The target was a bacterial GIY-YIG nuclease family protein.

Target sequence: MKYVYFLQSLTAPNQRYIGMTEDLEARLQTHNAGGSPHTSKYRPWKVVVHFCFHDDQRAIEFERYLKSGSGHAFAKKRLW

Starting nanobody binder, numbered sequentially along the chain: QVQLQESGGGLVQAGGSLRVSCAASGRTSSIAVMAWFRQAPGKEREFLAAMIDRDVTAYGDSVRGRFTISRDYAKNSVDLQLDGLRPEDTAVYYCAAFRTRFFSPFAEDVDYWGQGTQVTVSS

The predicted pose of the binder on its target:
Amino acid sequence: MKYVYFLQSLTAPNQRYIGMTEDLEARLQTHNAGGSPHTSKYRPWKVVVHFCFHDDQRAIEFERYLKSGSGHAFAKKRLW
Amino acid sequence: QVQLQESGGGLVQAGGSLRVSCAASGRTSSIAVMAWFRQAPGKEREFLAAMIDRDVTAYGDSVRGRFTISRDYAKNSVDLQLDGLRPEDTAVYYCAAFRTRFFSPFAEDVDYWGQGTQVTVSS
């Protein structure tokens, strides 16, 4: 099971982050403890929505799409 | 032309569990994604979970790890298992359907709503 998740900063709500993990609770805890340089500045974070994939390849492809220009625009409009 | 009927709501003590179910009737071939929302008193409708397809589900923040969406093929329904219930989970639980495969967690994008089923969690 792979998760693609969407973070929003609680202190700076326009700061958003997209990630992928096999353990969502552990990964969120790492973000909020400052264990990731990409997210440490705007702690704490909440998971606005997450997608659960039984097929890992579909999760990888979805995350790749979301990190492209068109995928990011879609996510900002429709997901958070 | 699509009707959604929720069932399984009721009164439960804090820490308890319920299973709510949604059956679709009418032109069900027009439904691509089914989802669950809820509305607590004085609040806006809040996204809970969506069954996007057999392989992919989505969940909102407030119910992460406590609620599970599934399809019951024997009943031909989309169910939401509500575990670890708290008094703040007291709400009307709504089945929702989207005609397109593009899911949205926003209530204004929903195409069809059910009438809702009341879930009440006592302390």

Every structure and outcome here came from comparing computer predictions, and none was measured.

## Step 1: Positions 102, 103 and 106

We began with three substitutions in the binder's CDR3 loop: Phe102 to Leu, Phe103 to Pro and Phe106 to His. The result was predicted to bind far more tightly than the start.

Phe102 had rested against target Phe74, while leucine also reached target Phe51 and Phe62. Phe103 had lain on target Phe51 and Leu79, whereas proline only grazed Arg78 and Leu79. His106 stayed against target Arg78 and added hydrogen bonds to the backbone of Arg78 and Trp80, which a phenylalanine side chain cannot make. Binder Asp109 also settled against Arg78. A better hydrophobic fit and the new polar contacts may both have helped, though we could not separate them. This became the running best.

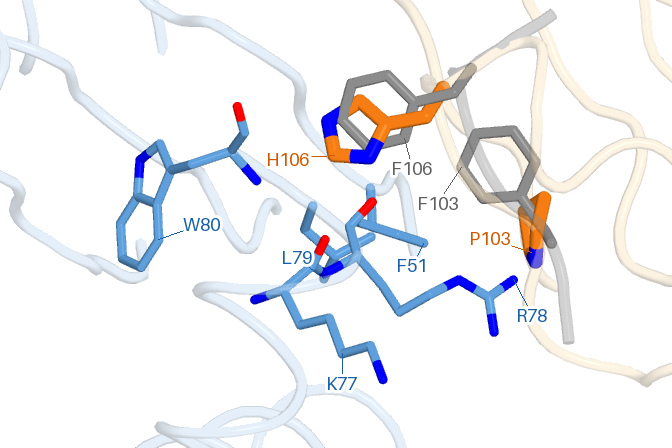
Phe106 to His and Phe103 to Pro, with old side chains in gray, new ones in orange, and target residues including Phe51, Arg78 and Trp80 in blue. Each close-up shows one of several predicted models, with close polar atoms joined by dashes; the text goes by what most predictions agree on, which may be fewer bonds.

## Step 2: Positions 55, 59 and 102

Next came Asp55 to Asn and Tyr59 to Thr in CDR2, with Leu102 to Met in CDR3. Predicted affinity was lower, and the running best stood.

Asn55 kept the backbone hydrogen bond with target His54 but lost the salt bridge to target Arg58. Thr59 still paired with target His50, yet no longer covered Cys52 as the tyrosine had. Met102 retained leucine's aromatic neighbours and added a backbone hydrogen bond to target Arg78, so the CDR2 losses looked the likelier cause.

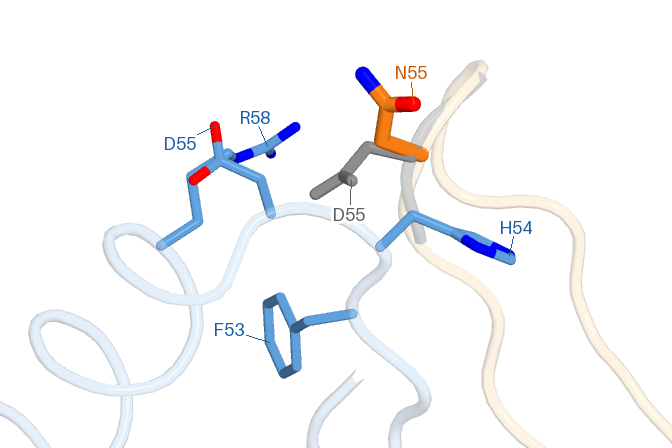
Binder Asp55 to Asn, beside target Phe53, His54, Asp55 and Arg58.

## Step 3: Positions 56 and 100

Val56 to Met in CDR2 and Thr100 to Gly in CDR3 were together predicted to be advantageous.

Valine had touched only target Phe53. The longer, flexible methionine spread across target Phe51, Phe53, Arg58 and Phe62, a largely aromatic patch suited to its nonpolar side chain. Position 100 made no lasting contact either way. Methionine was the more obvious explanation, although glycine could have altered the loop. Both were carried forward.

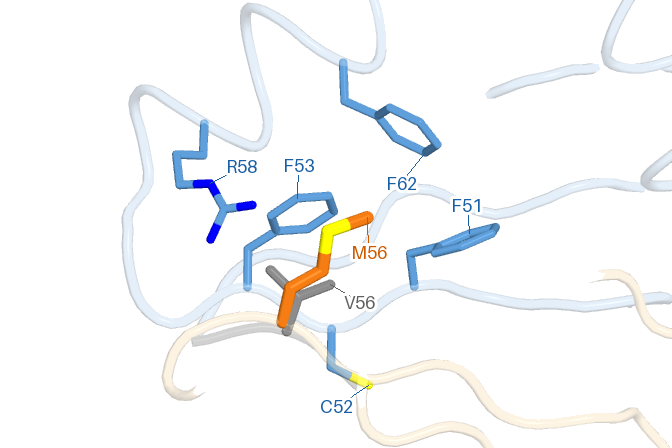
Val56 to Met, among target Phe51, Phe53, Arg58 and Phe62.

## Step 4: Positions 55, 57 and 102

We then had Asp55 to Glu and Thr57 to Asn in CDR2, with Leu102 to Gly. This variant was expected to be a far weaker binder and was dropped.

Both CDR2 positions kept their backbone hydrogen bonds. Glu55 formed a salt bridge with target Arg58, but also approached the like charge of target Asp55. Gly102 bonded through its backbone to target Arg78 while giving up target Phe62 and Phe74, and binder Pro103 left target Phe51, where it had by then settled. Losing that hydrophobic cover probably mattered most.

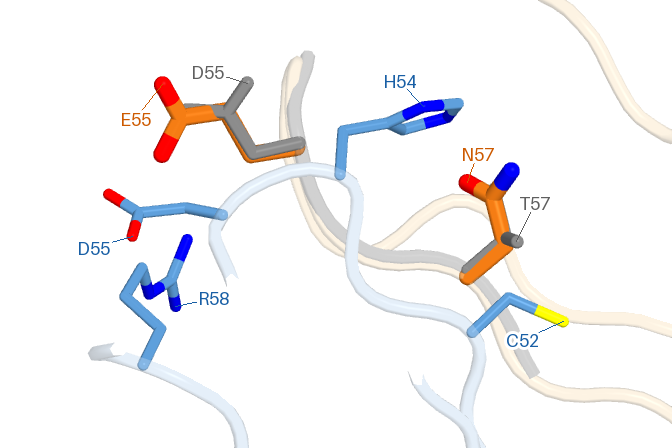
Binder Asp55 to Glu and Thr57 to Asn, near target Cys52, His54, Asp55 and Arg58.

## Step 5: Position 105

With Pro105 to Thr alone, in CDR3, predicted affinity was higher.

Proline had simply leaned on target Leu79. Threonine kept that contact, reached target Val49, and hydrogen-bonded to the backbone of Arg78 and Leu79, including a backbone-to-backbone bond with Arg78. Binder His106 also gained a bond to the backbone of target Lys77. Unlike proline, threonine has a backbone NH and a hydroxyl, which plausibly suited the carbonyls at the end of this target helix. It joined the running best.

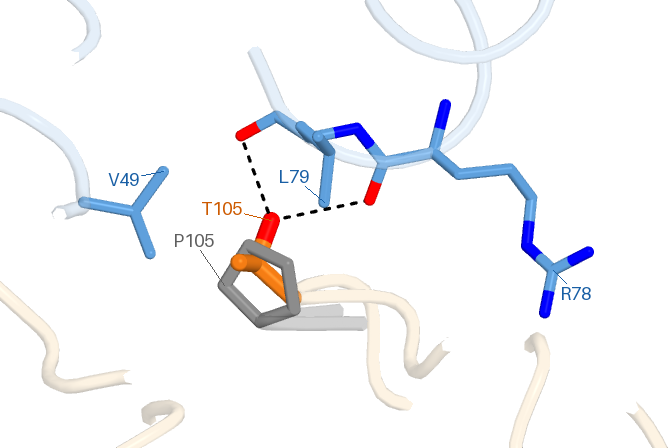
Pro105 to Thr, with target Val49, Arg78 and Leu79.

## Step 6: Positions 59 and 105

Tyr59 to Arg, paired with Thr105 to His, was predicted to be very damaging, and neither was kept.

Arg59 preserved the contacts with target His50 and Cys52, though the binder's framework Arg64 slipped off target Val47. His105 lost target Val49 and threonine's additional bond to the Arg78 backbone. A ring may have fitted poorly where a compact side chain had sat, but the new charge at 59 could have shared the blame.

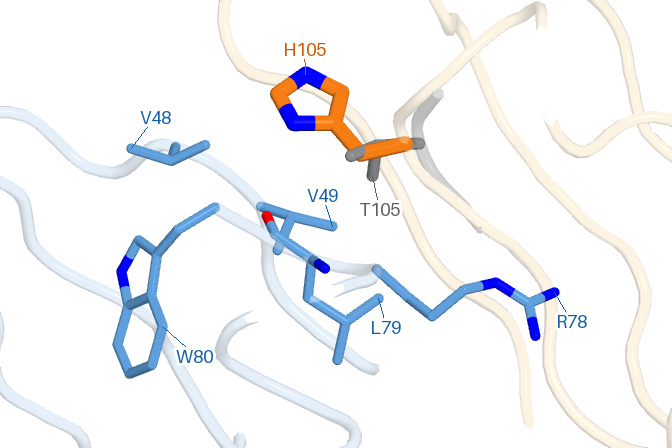
Thr105 to His, near target Val49, Arg78 and Leu79.

## Step 7: Positions 102, 105 and 109

Leu102 to Phe, Thr105 to Arg and Asp109 to Leu, all in CDR3, were predicted to be tolerated, with no real gain. The running best stayed.

Phe102 met target Phe62 and Phe74 just as leucine had. Arg105 lay along target Val48 and Val49 and still hydrogen-bonded to the end of the helix. Leu109 gave up a salt bridge with target Arg78 but rested against Lys77 and Arg78. Binder Pro103 lost target Phe51, and His106 lost its bond to Lys77. Gains and losses apparently balanced.

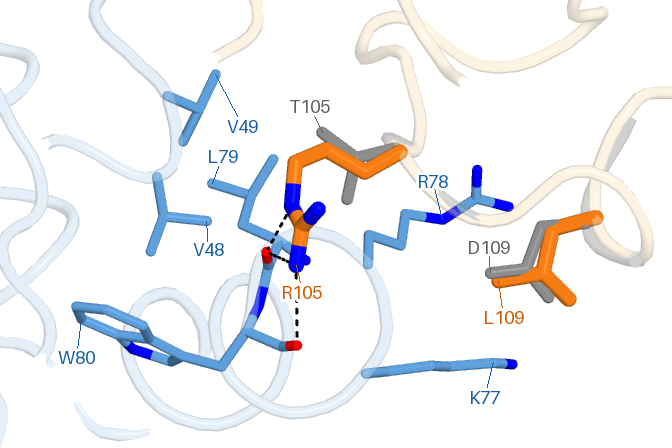
Thr105 to Arg and Asp109 to Leu, with target Val48, Val49 and Lys77 through Trp80.

## Step 8: Positions 54, 98 and 103

This step combined Arg54 to Ser in CDR2 with Phe98 to Leu and Pro103 to Val in CDR3. The variant was predicted to bind far more weakly and was set aside.

Arg54 and Phe98 had merely brushed the target, their replacements made no persistent contact, and Val103 still met target Phe51. The clearer losses lay elsewhere: binder Asp53 lost its salt bridge to target Arg58, binder Asp55 its backbone bond to His54, and Met56 its contact with Phe62. Perhaps the replaced residues had helped hold the loops in shape.

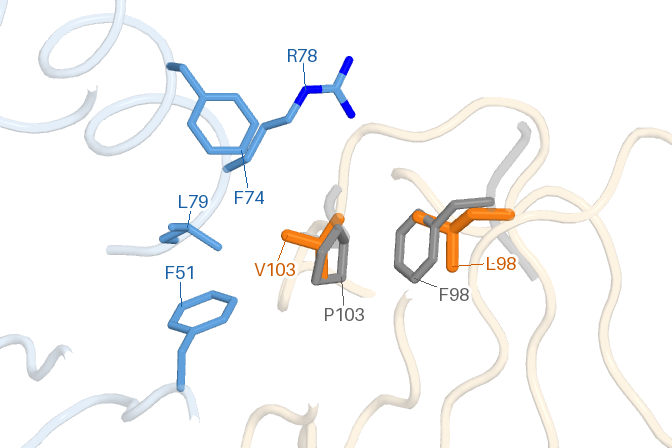
Pro103 to Val and Phe98 to Leu, with target Phe51, Phe74, Arg78 and Leu79.

## Step 9: Position 56

Met56 to Glu, on its own, was predicted to be severely harmful, so methionine remained.

The variant could not be placed reliably on the target, leaving no new contacts to read. Methionine had sat among target Phe51, Phe53 and Phe62, and burying a carboxylate there would presumably have been costly, even with target Arg58 nearby.

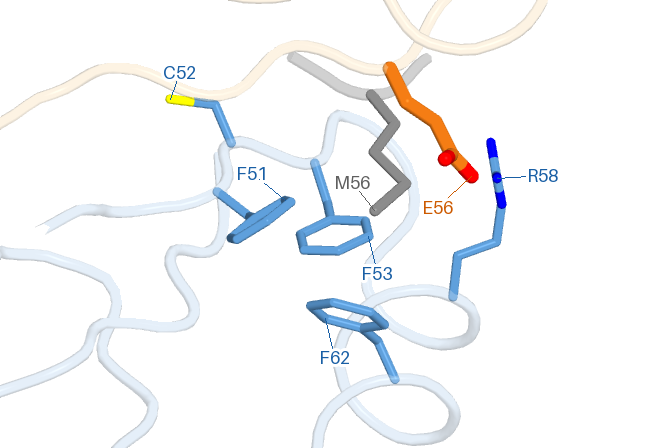
Met56 to Glu, overlaid on the earlier design's pose, with target Phe51, Phe53, Arg58 and Phe62.

## Step 10: Position 57

Thr57 to Val left predicted affinity about the same and was not adopted.

Valine preserved the backbone hydrogen bond with target Cys52 and added some packing against it. Threonine's hydroxyl therefore seemed dispensable.

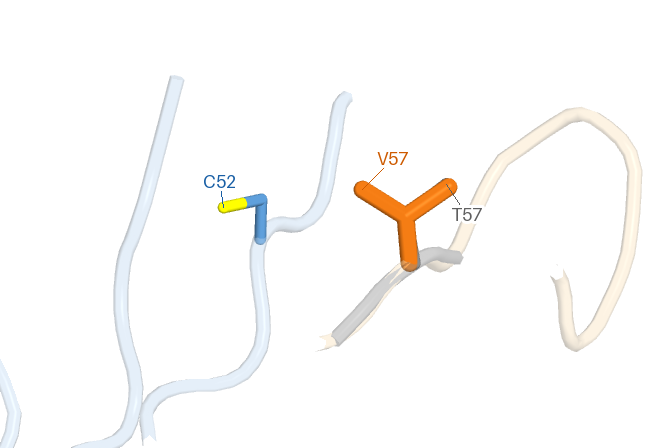
Thr57 to Val, beside target Cys52.

## Step 11: Position 55

After Asp55 to Pro, the nanobody was expected to be a weaker binder, and aspartate stayed.

The backbone hydrogen bond with target His54 disappeared, leaving only glancing contacts. Binder Asp53 also lost its salt bridge to target Arg58, and Met56 withdrew from target Phe62. Proline lacks an amide hydrogen and restricts the backbone, and either property could have unsettled this part of CDR2.

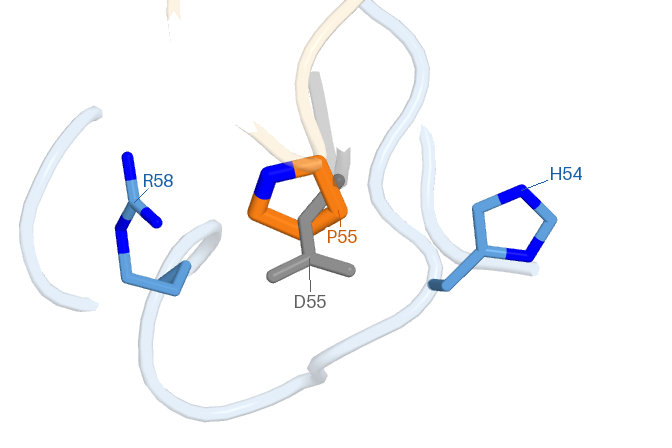
Binder Asp55 to Pro, with target His54 and Arg58.

## Step 12: Positions 54, 105 and 106

Arg54 to Pro, Thr105 to Ile and His106 to Tyr were jointly predicted to be harmless, without displacing the running best.

Position 54 still just skimmed target His54. Isoleucine, branched like threonine, held target Val49, Leu79 and the backbone pairing with Arg78, but lost threonine's other hydrogen bonds. Tyr106 lay against target Arg78 and Trp80, bonding to the backbone of Trp80 instead of Lys77, which may have compensated.

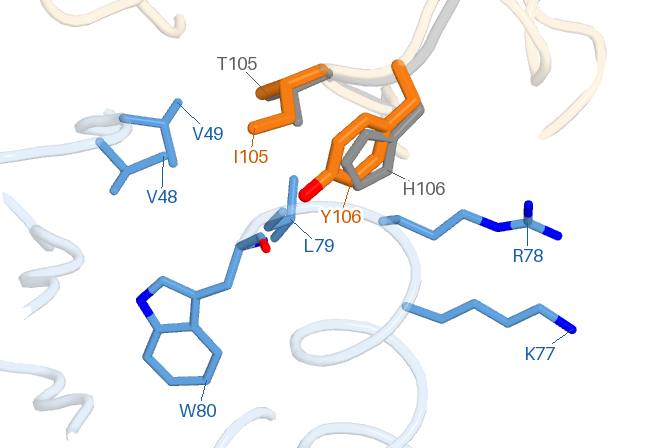
Thr105 to Ile and His106 to Tyr, near target Val49 and Lys77 through Trp80.

## Step 13: Positions 30, 105 and 109

Ser30 to Leu in CDR1 came with Thr105 to Ile and Asp109 to Leu. Predicted affinity was essentially unchanged, as was the running best.

Position 30 had no stable contact before or after. Ile105 touched target Val49, Leu79 and Trp80 and kept its backbone pairing. Leu109 stayed against target Arg78 without the salt bridge, and His106 lost its bond to target Lys77. As in step 7, that salt bridge appeared replaceable.

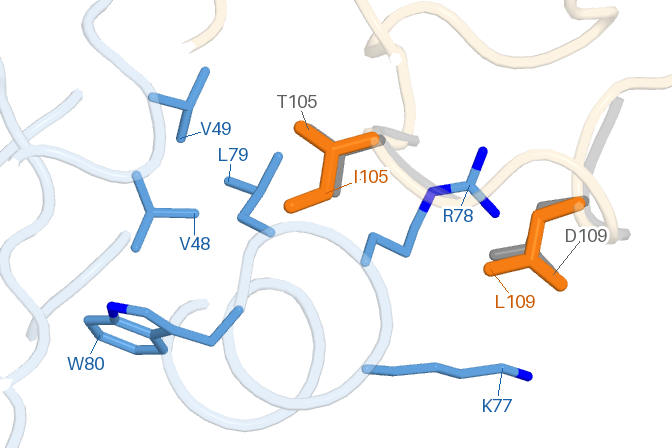
Thr105 to Ile and Asp109 to Leu, near target Val49 and Lys77 through Trp80.

## Step 14: Position 55

Asp55 to Asn, now by itself, was predicted to be tolerated, though it offered no gain and was not retained.

Asparagine kept the backbone bond with target His54 and rested against that residue, so the charge seemed unnecessary. This shifted suspicion for step 2 toward Tyr59 to Thr or Leu102 to Met, although the surrounding design had since changed.

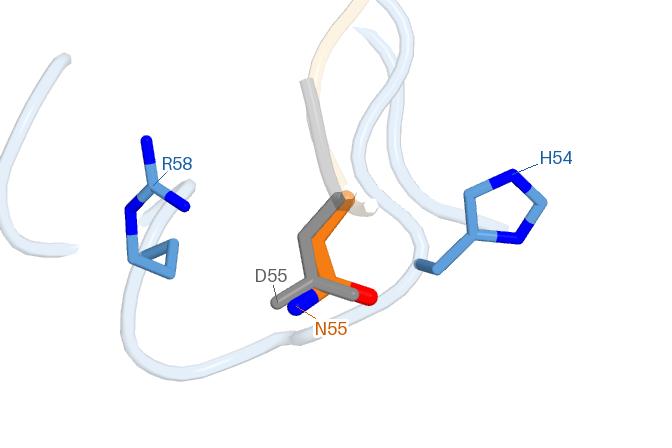
Binder Asp55 to Asn, with target His54 and Arg58.

## Step 15: Position 53

With Asp53 to Ser in CDR2, the nanobody was predicted to bind about as tightly as before, and the running best stood.

The salt bridge with target Arg58 gave way to a faint contact. It had apparently contributed little, perhaps because pairing charges also means stripping water from them.

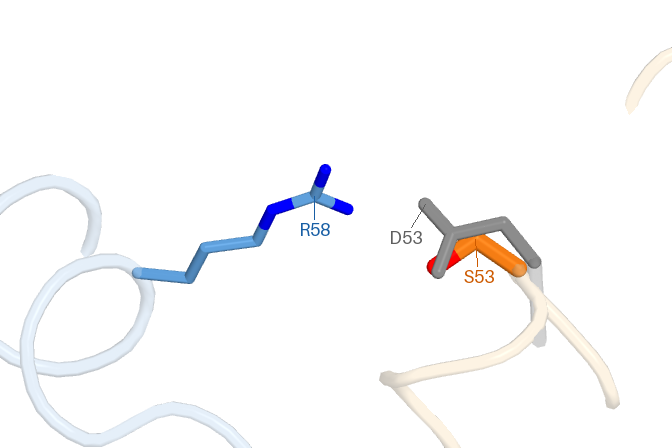
Asp53 to Ser, beside target Arg58.

## Step 16: Position 57

Thr57 to Ser was predicted to be harmless but no better, so threonine stayed.

The backbone bond with target Cys52 persisted, while binder Asp55 gained contacts with target His54 and Asp55 to no evident benefit. Together with the valine variant, this suggested that position 57 worked mainly through its backbone.

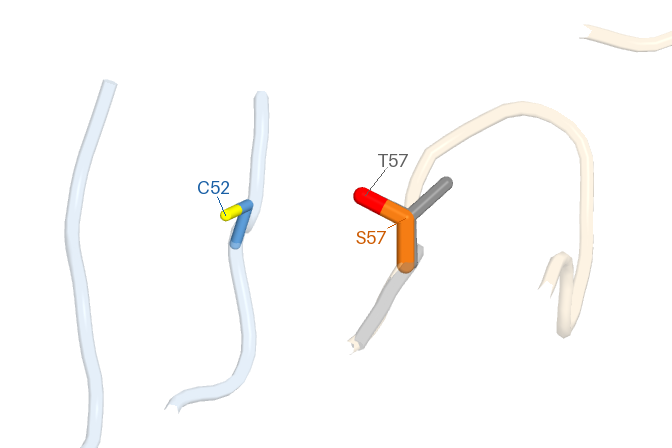
Thr57 to Ser, beside target Cys52.

## Step 17: Position 105

Thr105 to Tyr made predicted affinity far lower and was discarded.

No dependable model of the complex emerged, so contacts could not explain the result. Threonine had fitted against target Val49 and Leu79. Since isoleucine and flexible arginine had been tolerated in combinations, while the histidine variant had fared badly, a rigid aromatic ring seemed a likelier problem than size alone.

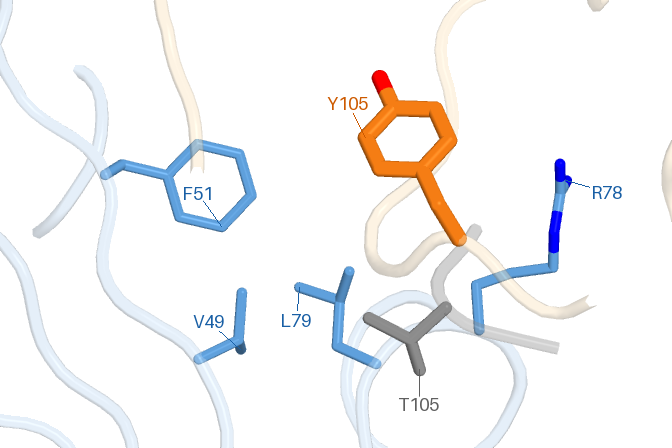
Thr105 to Tyr, overlaid on the earlier design's pose, with target Val49, Phe51, Arg78 and Leu79.

## Step 18: Positions 56, 106 and 109

Met56 to Val, His106 to Glu and Asp109 to Trp were together predicted to be highly damaging, and none was kept.

Valine retreated to target Phe53 alone. Glu106 hardly reached the helix end and lost the bond to target Lys77, consistent with a carboxylate being unable to donate a hydrogen bond. Trp109 lay on target Arg78 without a salt bridge. Binder Asp55 gained a salt bridge to target Arg58, but this evidently did not offset the losses in both loops.

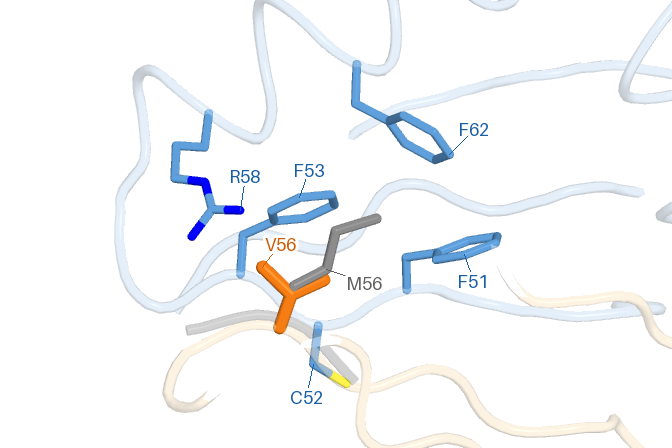
Met56 to Val, among target Phe51, Phe53, Arg58 and Phe62.

## What the predictions favored

The overall best was the design from step 5, predicted to bind far more tightly than the start, with a confidently modelled interface. It carried Val56 to Met, Thr100 to Gly, Phe102 to Leu, Phe103 to Pro, Pro105 to Thr and Phe106 to His.

Final sequence: QVQLQESGGGLVQAGGSLRVSCAASGRTSSIAVMAWFRQAPGKEREFLAAMIDRDMTAYGDSVRGRFTISRDYAKNSVDLQLDGLRPEDTAVYYCAAFRGRLPSTHAEDVDYWGQGTQVTVSS

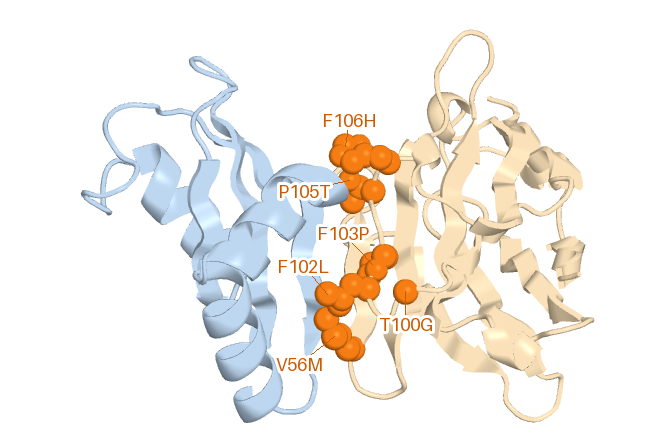
The whole final complex, with the target in pale blue, the binder in pale orange, and side chains that differ from the start as orange spheres.

So what did this target want? First, the predictions favored backbone pairing along its strand and adjoining loop, with binder positions 55, 57, 59 and 61 meeting target His54, Cys52, His50 and Val48. Modest side-chain changes were tolerated at 55 and 57, while tyrosine remained the safest choice at 59.

Second, they favored hydrophobic cover for target Phe51, Phe53, Phe62 and Phe74, supplied by methionine at 56, leucine or phenylalanine at 102, and proline at 103. Third, at the helix end around target Arg78, they favored a compact, branched residue such as threonine at 105, and a ring able to donate a hydrogen bond, histidine or tyrosine, at 106. The salt bridges from binder positions 53 and 109 appeared optional.

The clearest things to avoid were proline at 55, glutamate at 56 and tyrosine at 105. Less certainly, because they came in combinations, the predictions also argued against shortening 56, removing the side chain at 102, and placing histidine at 105 or glutamate at 106.